# Reading a charged, polar surface: a nanobody against glutaredoxin 3

How does a binder hold a surface that offers charge almost everywhere and grease almost nowhere? The site here joins acidic and basic helix residues to small polar loops, with one exposed tyrosine as its main aromatic feature. A binder must cover the few apolar patches, answer the charges, and use the backbone where side chains offer little.

The target is glutaredoxin 3 from Planctomycetia, possibly one domain of it; glutaredoxins are small proteins that use glutathione in thiol-disulfide chemistry. Every structure and outcome below is computed, a model's estimate of how well the interface forms, and none has been measured.

Target sequence: MSDHQVTIYTRAHCHLCDEAKELLERYGLQLALVDIDADAQLRQRYTTCVPVVIIDGKERFRGRVNEILLRRLLTSSQTPAE

Starting nanobody, the first reference: QVQLVESGGGLVQAGGSLRLSCAASGFTSSILFMAWYRQAPGKEREWVAAINYRSGTARYADSVKGRFTISRDNAKNTVYLQMNSLKPEDTAVYYCNVGAKISIGYLGFYWGQGTQVTVSA

In silico complex, binder last:
Amino acid sequence: MSDHQVTIYTRAHCHLCDEAKELLERYGLQLALVDIDADAQLRQRYTTCVPVVIIDGKERFRGRVNEILLRRLLTSSQTPAE
Amino acid sequence: QVQLVESGGGLVQAGGSLRLSCAASGFTSSILFMAWYRQAPGKEREWVAAINYRSGTARYADSVKGRFTISRDNAKNTVYLQMNSLKPEDTAVYYCNVGAKISIGYLGFYWGQGTQVTVSA
Repeated sequence: MSDHQVTIYTRAHCHLCDEAKELLERYGLQLALVDIDADAQLRQRYTTCVPVVIIDGKERFRGRVNEILLRRLLTSSQTPAE
Repeated sequence: QVQLVESGGGLVQAGGSLRLSCAASGFTSSILFMAWYRQAPGKEREWVAAINYRSGTARYADSVKGRFTISRDNAKNTVYLQMNSLKPEDTAVYYCNVGAKISIGYLGFYWGQGTQVTVSA
């Protein structure tokens, strides 16, 4: 569990981004928050779809986090990427 | 059987401190995280803080950052919440929460019965 790498592409004043962050924090996950407005390429790619949640290098969610799928991912037999 | 026993609640004046403990017993499965929630009268239960069991990484609700510290002692399966600079708004029943992997694909959530914290002005 502790080895999961979680990145959230976010922006300021984004209610859905706040909800995703809070949900993921409830599971004790360490989050890397990436502000898309700090990078023009990120802004172009993600402006209409934040939050985007990357877990262990793979995009898992956009918008709202599906908590059922999240729980299955966190309890899988797969070893998290190092 | 799985049991979560909270302790350390009480009455304290604003600006004071309390330390909550939650002893977890009866787990035969892997604990993934431990957390604290609270519920004030007439309000929904809200998340306060969580700690990753293995790494010890802590996360906090914005309303408590800088004032509360979550920690754990894995040898005792116990999670703590150090509450400093308490405010009347912190008055609530505080609940211990444990997330554990029951089996592949199944996460169990376990709850204590709660401990009352009352902060007087």

Numbering runs sequentially along each chain, so it differs from standard antibody schemes. In the starting model, the binder's CDR3 lies along target Tyr27, Arg71 and Thr75, while CDR2 faces Glu25, Gly28 and Gln30. Where a candidate's pose is unclear, its new contacts are unknown, and only the contacts at stake can be discussed.

## 1. Leu107→Trp/Phe109→Glu

Both mutations sit in CDR3, one enlarging an apolar side chain and the other replacing an aromatic ring with an acid. Does the pair help?

Result: the candidate is a poorer predicted binder, and the reference stays. In the reference, Leu107 packs against target Tyr27, Arg71 and Thr75, and Phe109 against Tyr27 and Arg71. The model gives no clear placement for the replacements. Losing Phe109's apolar contact may cost something, though an acid near Arg71 is reasonable chemistry.

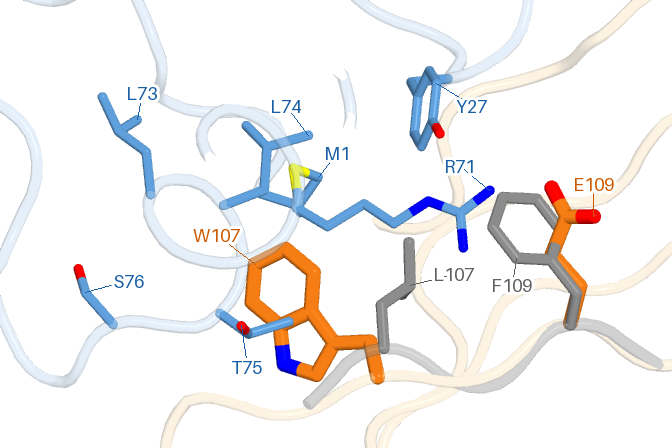
Leu107→Trp/Phe109→Glu laid onto the reference pose, with old side chains gray, new ones orange, and target residues including Tyr27, Arg71 and Thr75 blue. Each close-up shows one of several predicted models, with close polar atoms joined by dashes; only those that persist from model to model count as bonds in the text.

## 2. Asn52→Thr/Arg54→Phe

These CDR2 mutations replace an amide with a hydroxyl and a positive charge with an aromatic ring. What follows?

Result: this is a poorer predicted binder than the unchanged reference. Asn52's side chain hydrogen-bonds to the backbone of target Gly28, whereas Arg54 only grazes Ser2. The new pose is uncertain, but the shorter Thr52 may not replace the amide's hydrogen bond.

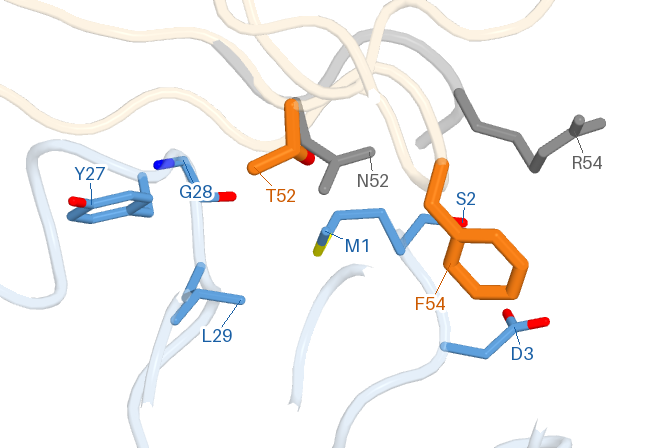
Asn52→Thr/Arg54→Phe laid onto the reference pose, near target Ser2, Asp3 and Gly28.

## 3. Phe33→Met/Ile104→Gln

Phe33 in CDR1 becomes flexible methionine, and Ile104 in CDR3 becomes a polar amide. Is either side of the interface improved?

Result: together they make a poorer predicted binder, so the reference is kept. Phe33 packs on target Tyr27 and Ile104 on Ser77. Neither new contact is resolved; a plausible cost is the loss of Phe33's aromatic ring beside Tyr27, but the pair cannot be separated.

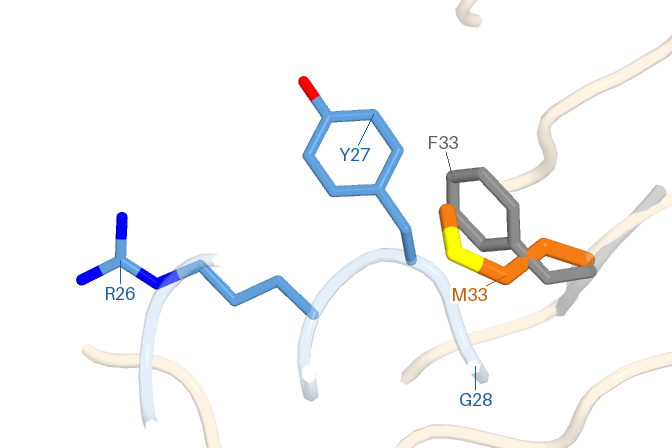
Phe33→Met laid onto the reference pose, beside target Arg26, Tyr27 and Gly28.

## 4. Arg54→Ala/Tyr106→Asn

One mutation trims a long CDR2 side chain; the other swaps a CDR3 aromatic for a small amide. How much do these side chains matter?

Result: the candidate is about as good a predicted binder as the reference, which stays in place. Arg54 makes only marginal contact with target Ser2, and Ala54 does the same with Met1. Residue 106 keeps its backbone hydrogen bond to Thr75, which probably explains why losing the Tyr ring matters little. Binder Asp62 now lies near Glu22, a like-charge pairing.

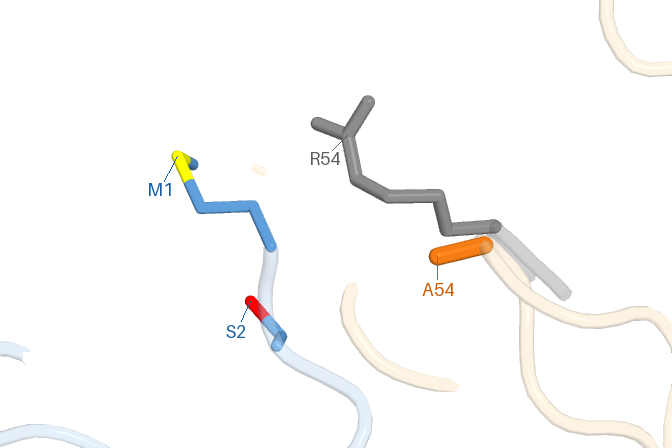
Arg54→Ala beside target Met1 and Ser2.

## 5. Tyr106→Leu/Leu107→Ile

Two neighboring CDR3 residues change, one losing its aromatic ring and the other only changing shape. Does the loop still serve?

Result: it is a predicted binder of much the same quality, and the reference does not change. Ile107 retains Leu107's packing on target Tyr27, Arg71 and Thr75 and adds Leu74, while Phe33 gains Gly28. Against this, residue 106 loses its backbone hydrogen bond to Thr75, Asn52 loses its bond to Gly28's backbone, and packing by Trp47 on Arg26 and Thr57 on Gln30 disappears. The gains and losses may roughly offset each other.

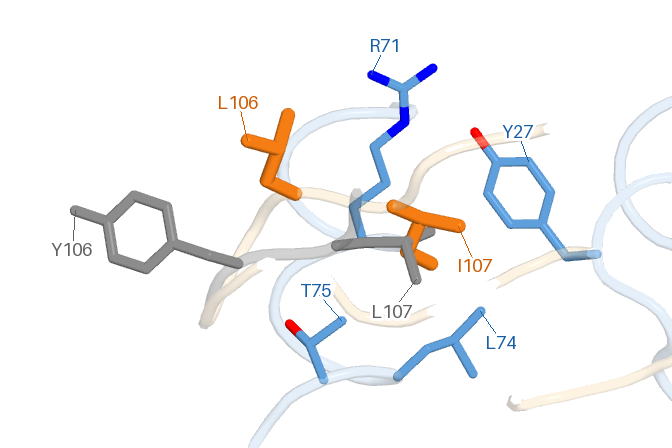
Tyr106→Leu/Leu107→Ile near target Tyr27, Arg71, Leu74 and Thr75.

## 6. Tyr106→Leu/Leu107→Phe

Leu106 appears again, now beside an aromatic residue at 107. Can a ring take over the apolar contact?

Result: no; this is a poorer predicted binder, and the reference remains. Leu107's packing on target Tyr27, Arg71 and Thr75 is at stake, as is residue 106's backbone hydrogen bond to Thr75. Since Leu106 was tolerated beside Ile107, Phe107 is the likelier difficulty, although its contacts are unresolved.

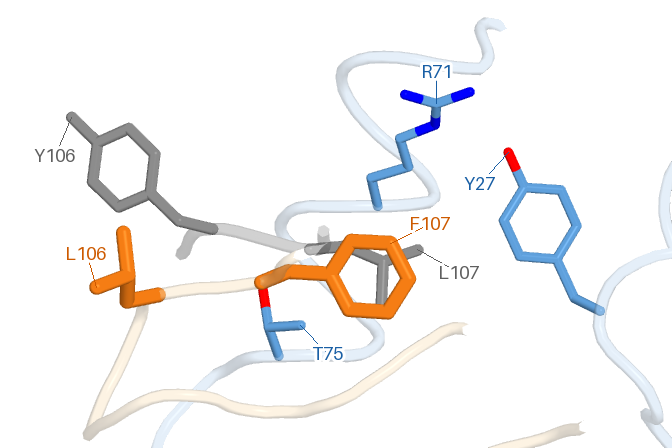
Tyr106→Leu/Leu107→Phe laid onto the reference pose, near target Tyr27, Arg71 and Thr75.

## 7. Phe33→Val/Arg59→Asn

CDR1 loses an aromatic ring for a small apolar side chain, while CDR2 exchanges a positive charge for an amide. Is less bulk a handicap?

Result: the candidate is a better predicted binder and becomes the reference. Val33 still packs on target Tyr27. Arg59 packed on Glu25; Asn59 keeps that contact and adds side-chain hydrogen bonds to the backbone of Glu25 and Leu29. Trp47, Ala50 and Asn52 also gain packing, on Glu22, Arg26 and Gly28, while Lys101 loses a hydrogen bond to Ser76's backbone and Ile104 its packing on Ser77. Asn59's new bonds are a likely contributor, but the pair shares the credit.

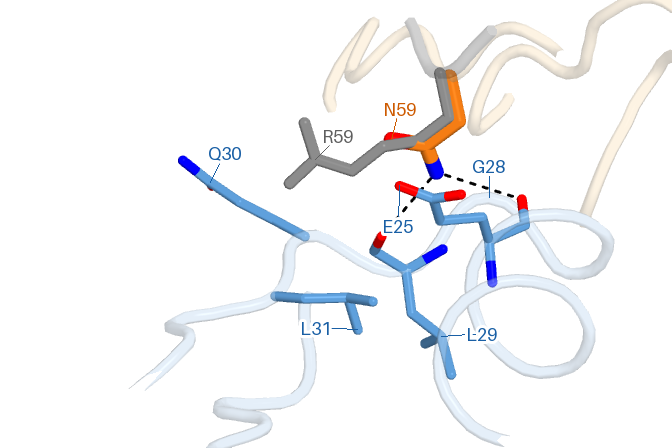
Arg59→Asn near target Glu25, Gly28 and Leu29.

## 8. Thr57→Ser/Asn59→Arg

Within CDR2, Thr57 loses a methyl group and residue 59 returns to arginine. Does the reference need its Asn?

Result: the candidate is a far poorer predicted binder, leaving the reference in place. Thr57 packs on target Gln30, and Asn59 bonds to the backbone of Glu25 and Leu29. Arg59 may give up those bonds, but the uncertain pose and the accompanying Ser57 prevent a firm assignment.

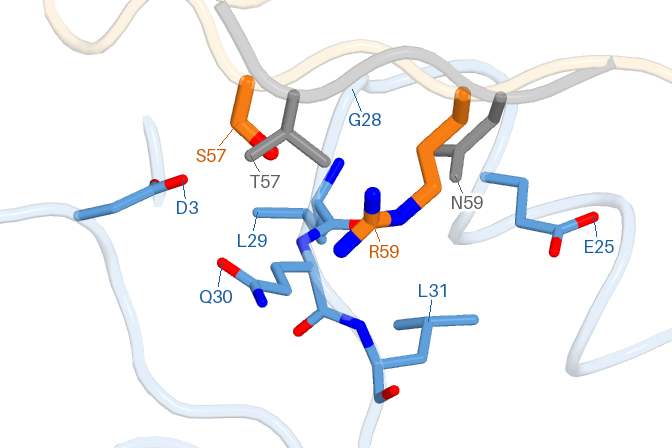
Thr57→Ser/Asn59→Arg near target Asp3, Glu25, Leu29 and Gln30.

## 9. Ser55→Gly/Lys101→Arg

CDR2 loses a hydroxyl, while CDR3 keeps its positive charge on a larger group. Which contacts are at risk?

Result: this is a poorer predicted binder, so the reference holds. Ser55 hydrogen-bonds to target Asp3; glycine has no side chain to do so, a likely cost. Lys101 packs on Thr75 and bonds to Ser77's backbone, but Arg101's contacts are not settled.

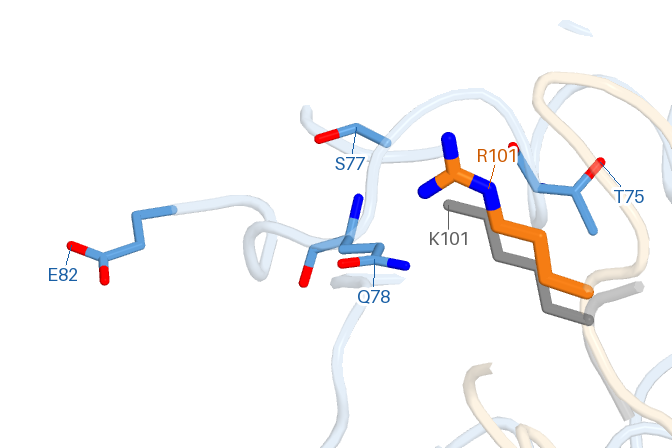
Lys101→Arg near target Thr75, Ser77, Gln78 and Glu82.

## 10. Tyr53→Arg/Asn59→Arg

Two arginines enter CDR2. Can added positive charge exploit the acidic residues nearby?

Result: the candidate is a poorer predicted binder than the retained reference. Tyr53 has no steady target contact, whereas Asn59 packs on Glu25 and bonds to the backbone of Glu25 and Leu29. Losing the Asn59 bonds is a plausible cost, though Arg53 may contribute too.

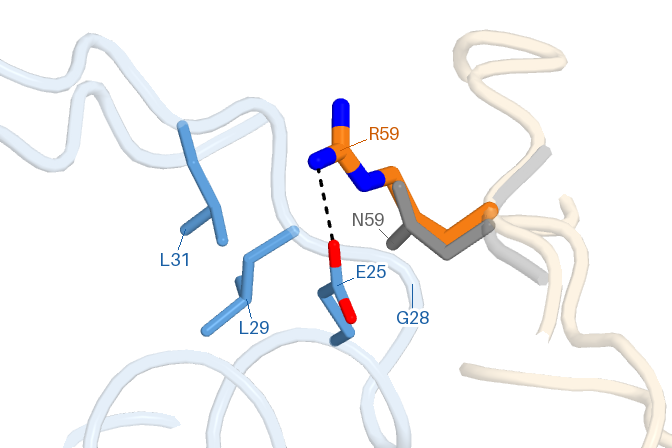
Asn59→Arg near target Glu25, Gly28, Leu29 and Leu31.

## 11. Gly105→Tyr/Phe109→Ile

CDR3 gains a large side chain where it had none and loses a ring two turns of sequence later. Is there room?

Result: it is a far poorer predicted binder, and the reference stands. Gly105 makes backbone hydrogen bonds with target Thr75, while Phe109 packs on Tyr27 and Arg71. Tyrosine's bulk may disturb the close backbone pairing, but no clear pose confirms this.

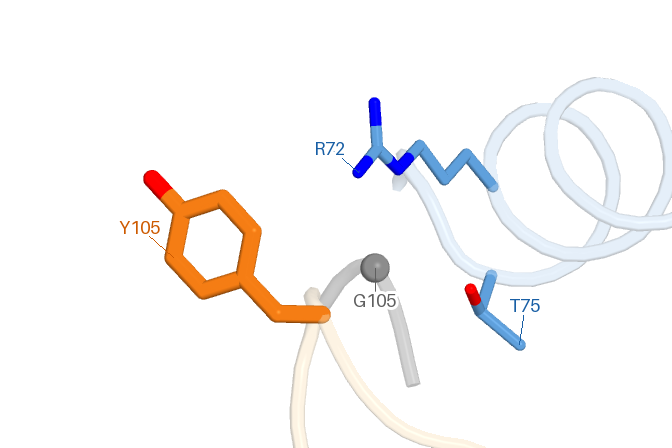
Gly105→Tyr laid onto the reference pose, near target Arg72 and Thr75.

## 12. Ser30→Asp/Ala50→Ser

CDR1 gains a negative charge, and CDR2 gains a single hydroxyl. Can such small changes register?

Result: yes; this is a better predicted binder and the new reference. Residue 30 has no steady target contact before or after. Ala50 packed on target Arg26; Ser50 keeps that packing and its side chain adds a hydrogen bond to Arg26's backbone. Ser55 also packs on Asp3, and Thr57 bonds to it. The new hydroxyl probably helps, though Asp30's share is unknown.

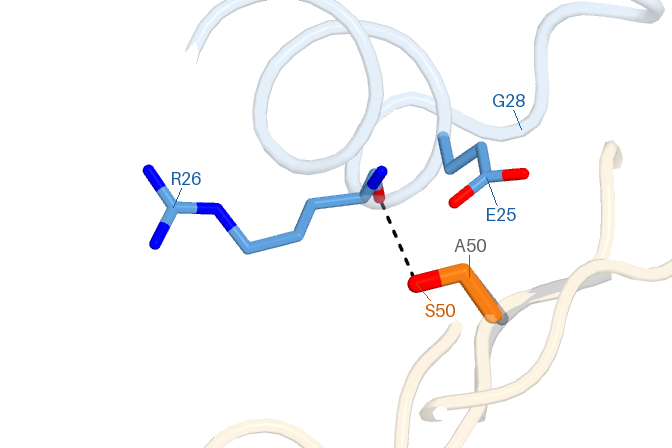
Ala50→Ser near target Glu25, Arg26 and Gly28.

## 13. Tyr106→Asp/Leu107→Trp

CDR3 receives an acid beside a large aromatic residue. Does this combination suit the helix?

Result: the candidate is a far poorer predicted binder, and the reference is unchanged. Tyr106's backbone bonds to target Thr75, and Leu107 packs on Tyr27, Arg71 and Thr75. With the new pose unresolved, the contacts do not show which mutation does the damage.

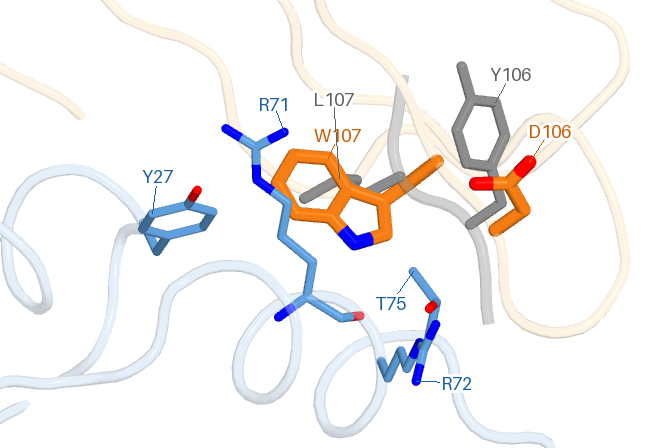
Tyr106→Asp/Leu107→Trp laid onto the reference pose, near target Tyr27, Arg71, Arg72 and Thr75.

## 14. Ser55→Thr/Asn59→Ser

One CDR2 hydroxyl gains a methyl group, and an amide shrinks to a hydroxyl. Are these conservative mutations safe?

Result: they give a far poorer predicted binder, so the reference stays. Ser55 bonds to and packs on target Asp3; Asn59 packs on Glu25 and bonds to the backbone of Glu25 and Leu29. Ser59 is shorter and may not span both bonds, but Thr55 could also be responsible.

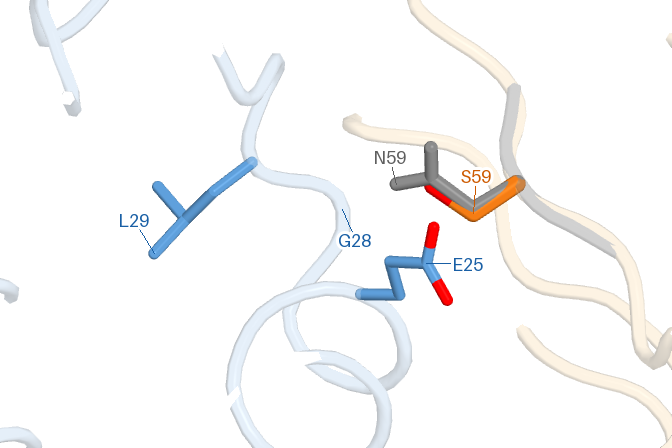
Asn59→Ser laid onto the reference pose, near target Glu25, Gly28 and Leu29.

## 15. Leu107→Trp/Phe109→Glu

The CDR3 pair from the first candidate returns, now alongside Asp30, Val33, Ser50 and Asn59. Does the background matter?

Result: here the pair is a far better predicted binder and becomes the reference. Trp107 keeps Leu107's packing on target Tyr27, Arg71 and Thr75 and adds Leu74. Glu109 trades Phe109's packing on Tyr27 and Arg71 for a salt bridge with Arg71. Ser55's packing on Asp3 and Lys101's bond to Thr75's backbone are lost. Wider apolar cover plus matched charge plausibly explains the gain; the contacts do not explain why the pair fell short in the original background.

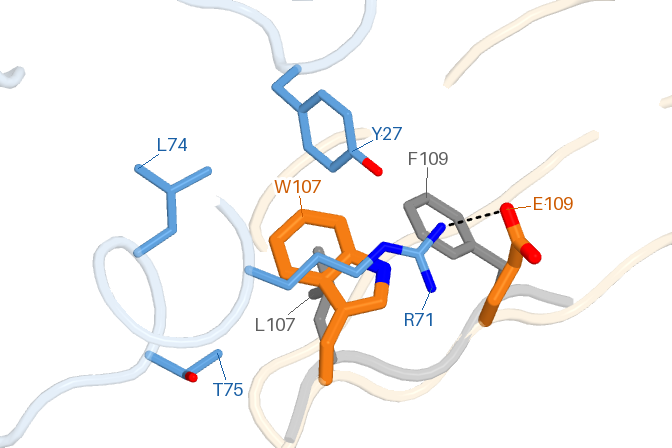
Leu107→Trp/Phe109→Glu near target Tyr27, Arg71, Leu74 and Thr75.

## 16. Arg54→Asn/Lys101→Arg

CDR2 exchanges a charge for an amide, and CDR3 swaps one basic residue for another. Do the new groups add anything?

Result: the candidate is an equivalent predicted binder, and the reference is retained. Asn54 gains a hydrogen bond to target Ser2, where Arg54 merely touched Met1. Arg101 still packs on Thr75 but loses Lys101's bond to Ser76's backbone. One bond gained and one lost may balance.

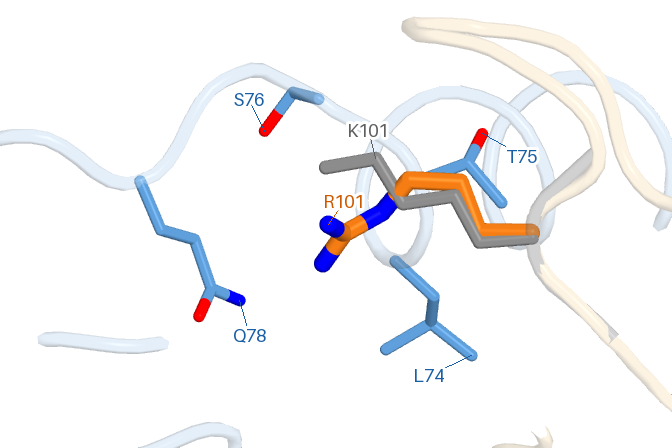
Lys101→Arg near target Leu74, Thr75, Ser76 and Gln78.

## What this target wants from a binder

The best predicted design is the reference set by candidate 15, carrying Ser30→Asp, Phe33→Val, Ala50→Ser, Arg59→Asn, Leu107→Trp and Phe109→Glu.

Final sequence: QVQLVESGGGLVQAGGSLRLSCAASGFTSDILVMAWYRQAPGKEREWVASINYRSGTANYADSVKGRFTISRDNAKNTVYLQMNSLKPEDTAVYYCNVGAKISIGYWGEYWGQGTQVTVSA

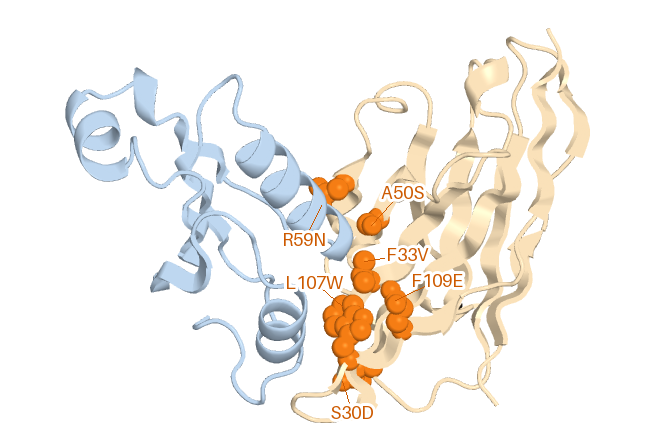
The whole final complex, with the target pale blue, the binder pale orange, and side chains that differ from the start shown as orange spheres.

The predictions favor a CDR3 that joins apolar cover to charge matching: Trp107 across target Tyr27, Arg71, Leu74 and Thr75, with Glu109 paired to Arg71. They favor these two together in the evolved background, not in every background. Gly105 is best left small, since its backbone pairs with Thr75. Position 106 tolerates Asn or Leu in some pairs, but Asp appears only in a far poorer one.

In CDR2, they favor compact polar side chains: Ser50 toward Arg26's backbone, Asn59 toward Glu25 and Leu29, Asn52 toward Gly28, and Ser55 and Thr57 near Asp3. Replacing Asn59 with Arg or Ser always accompanies a decline, though never as a lone mutation. In CDR1, a small apolar Val33 suffices against Tyr27.

Positions 54 and 101 look more permissive: Ala54, Asn54 and Arg101 each occur in a candidate that holds level. What to avoid is bulk at 105, casual swaps at 59, and like charges face to face; binder Lys65 near target Lys21 remains an untested example.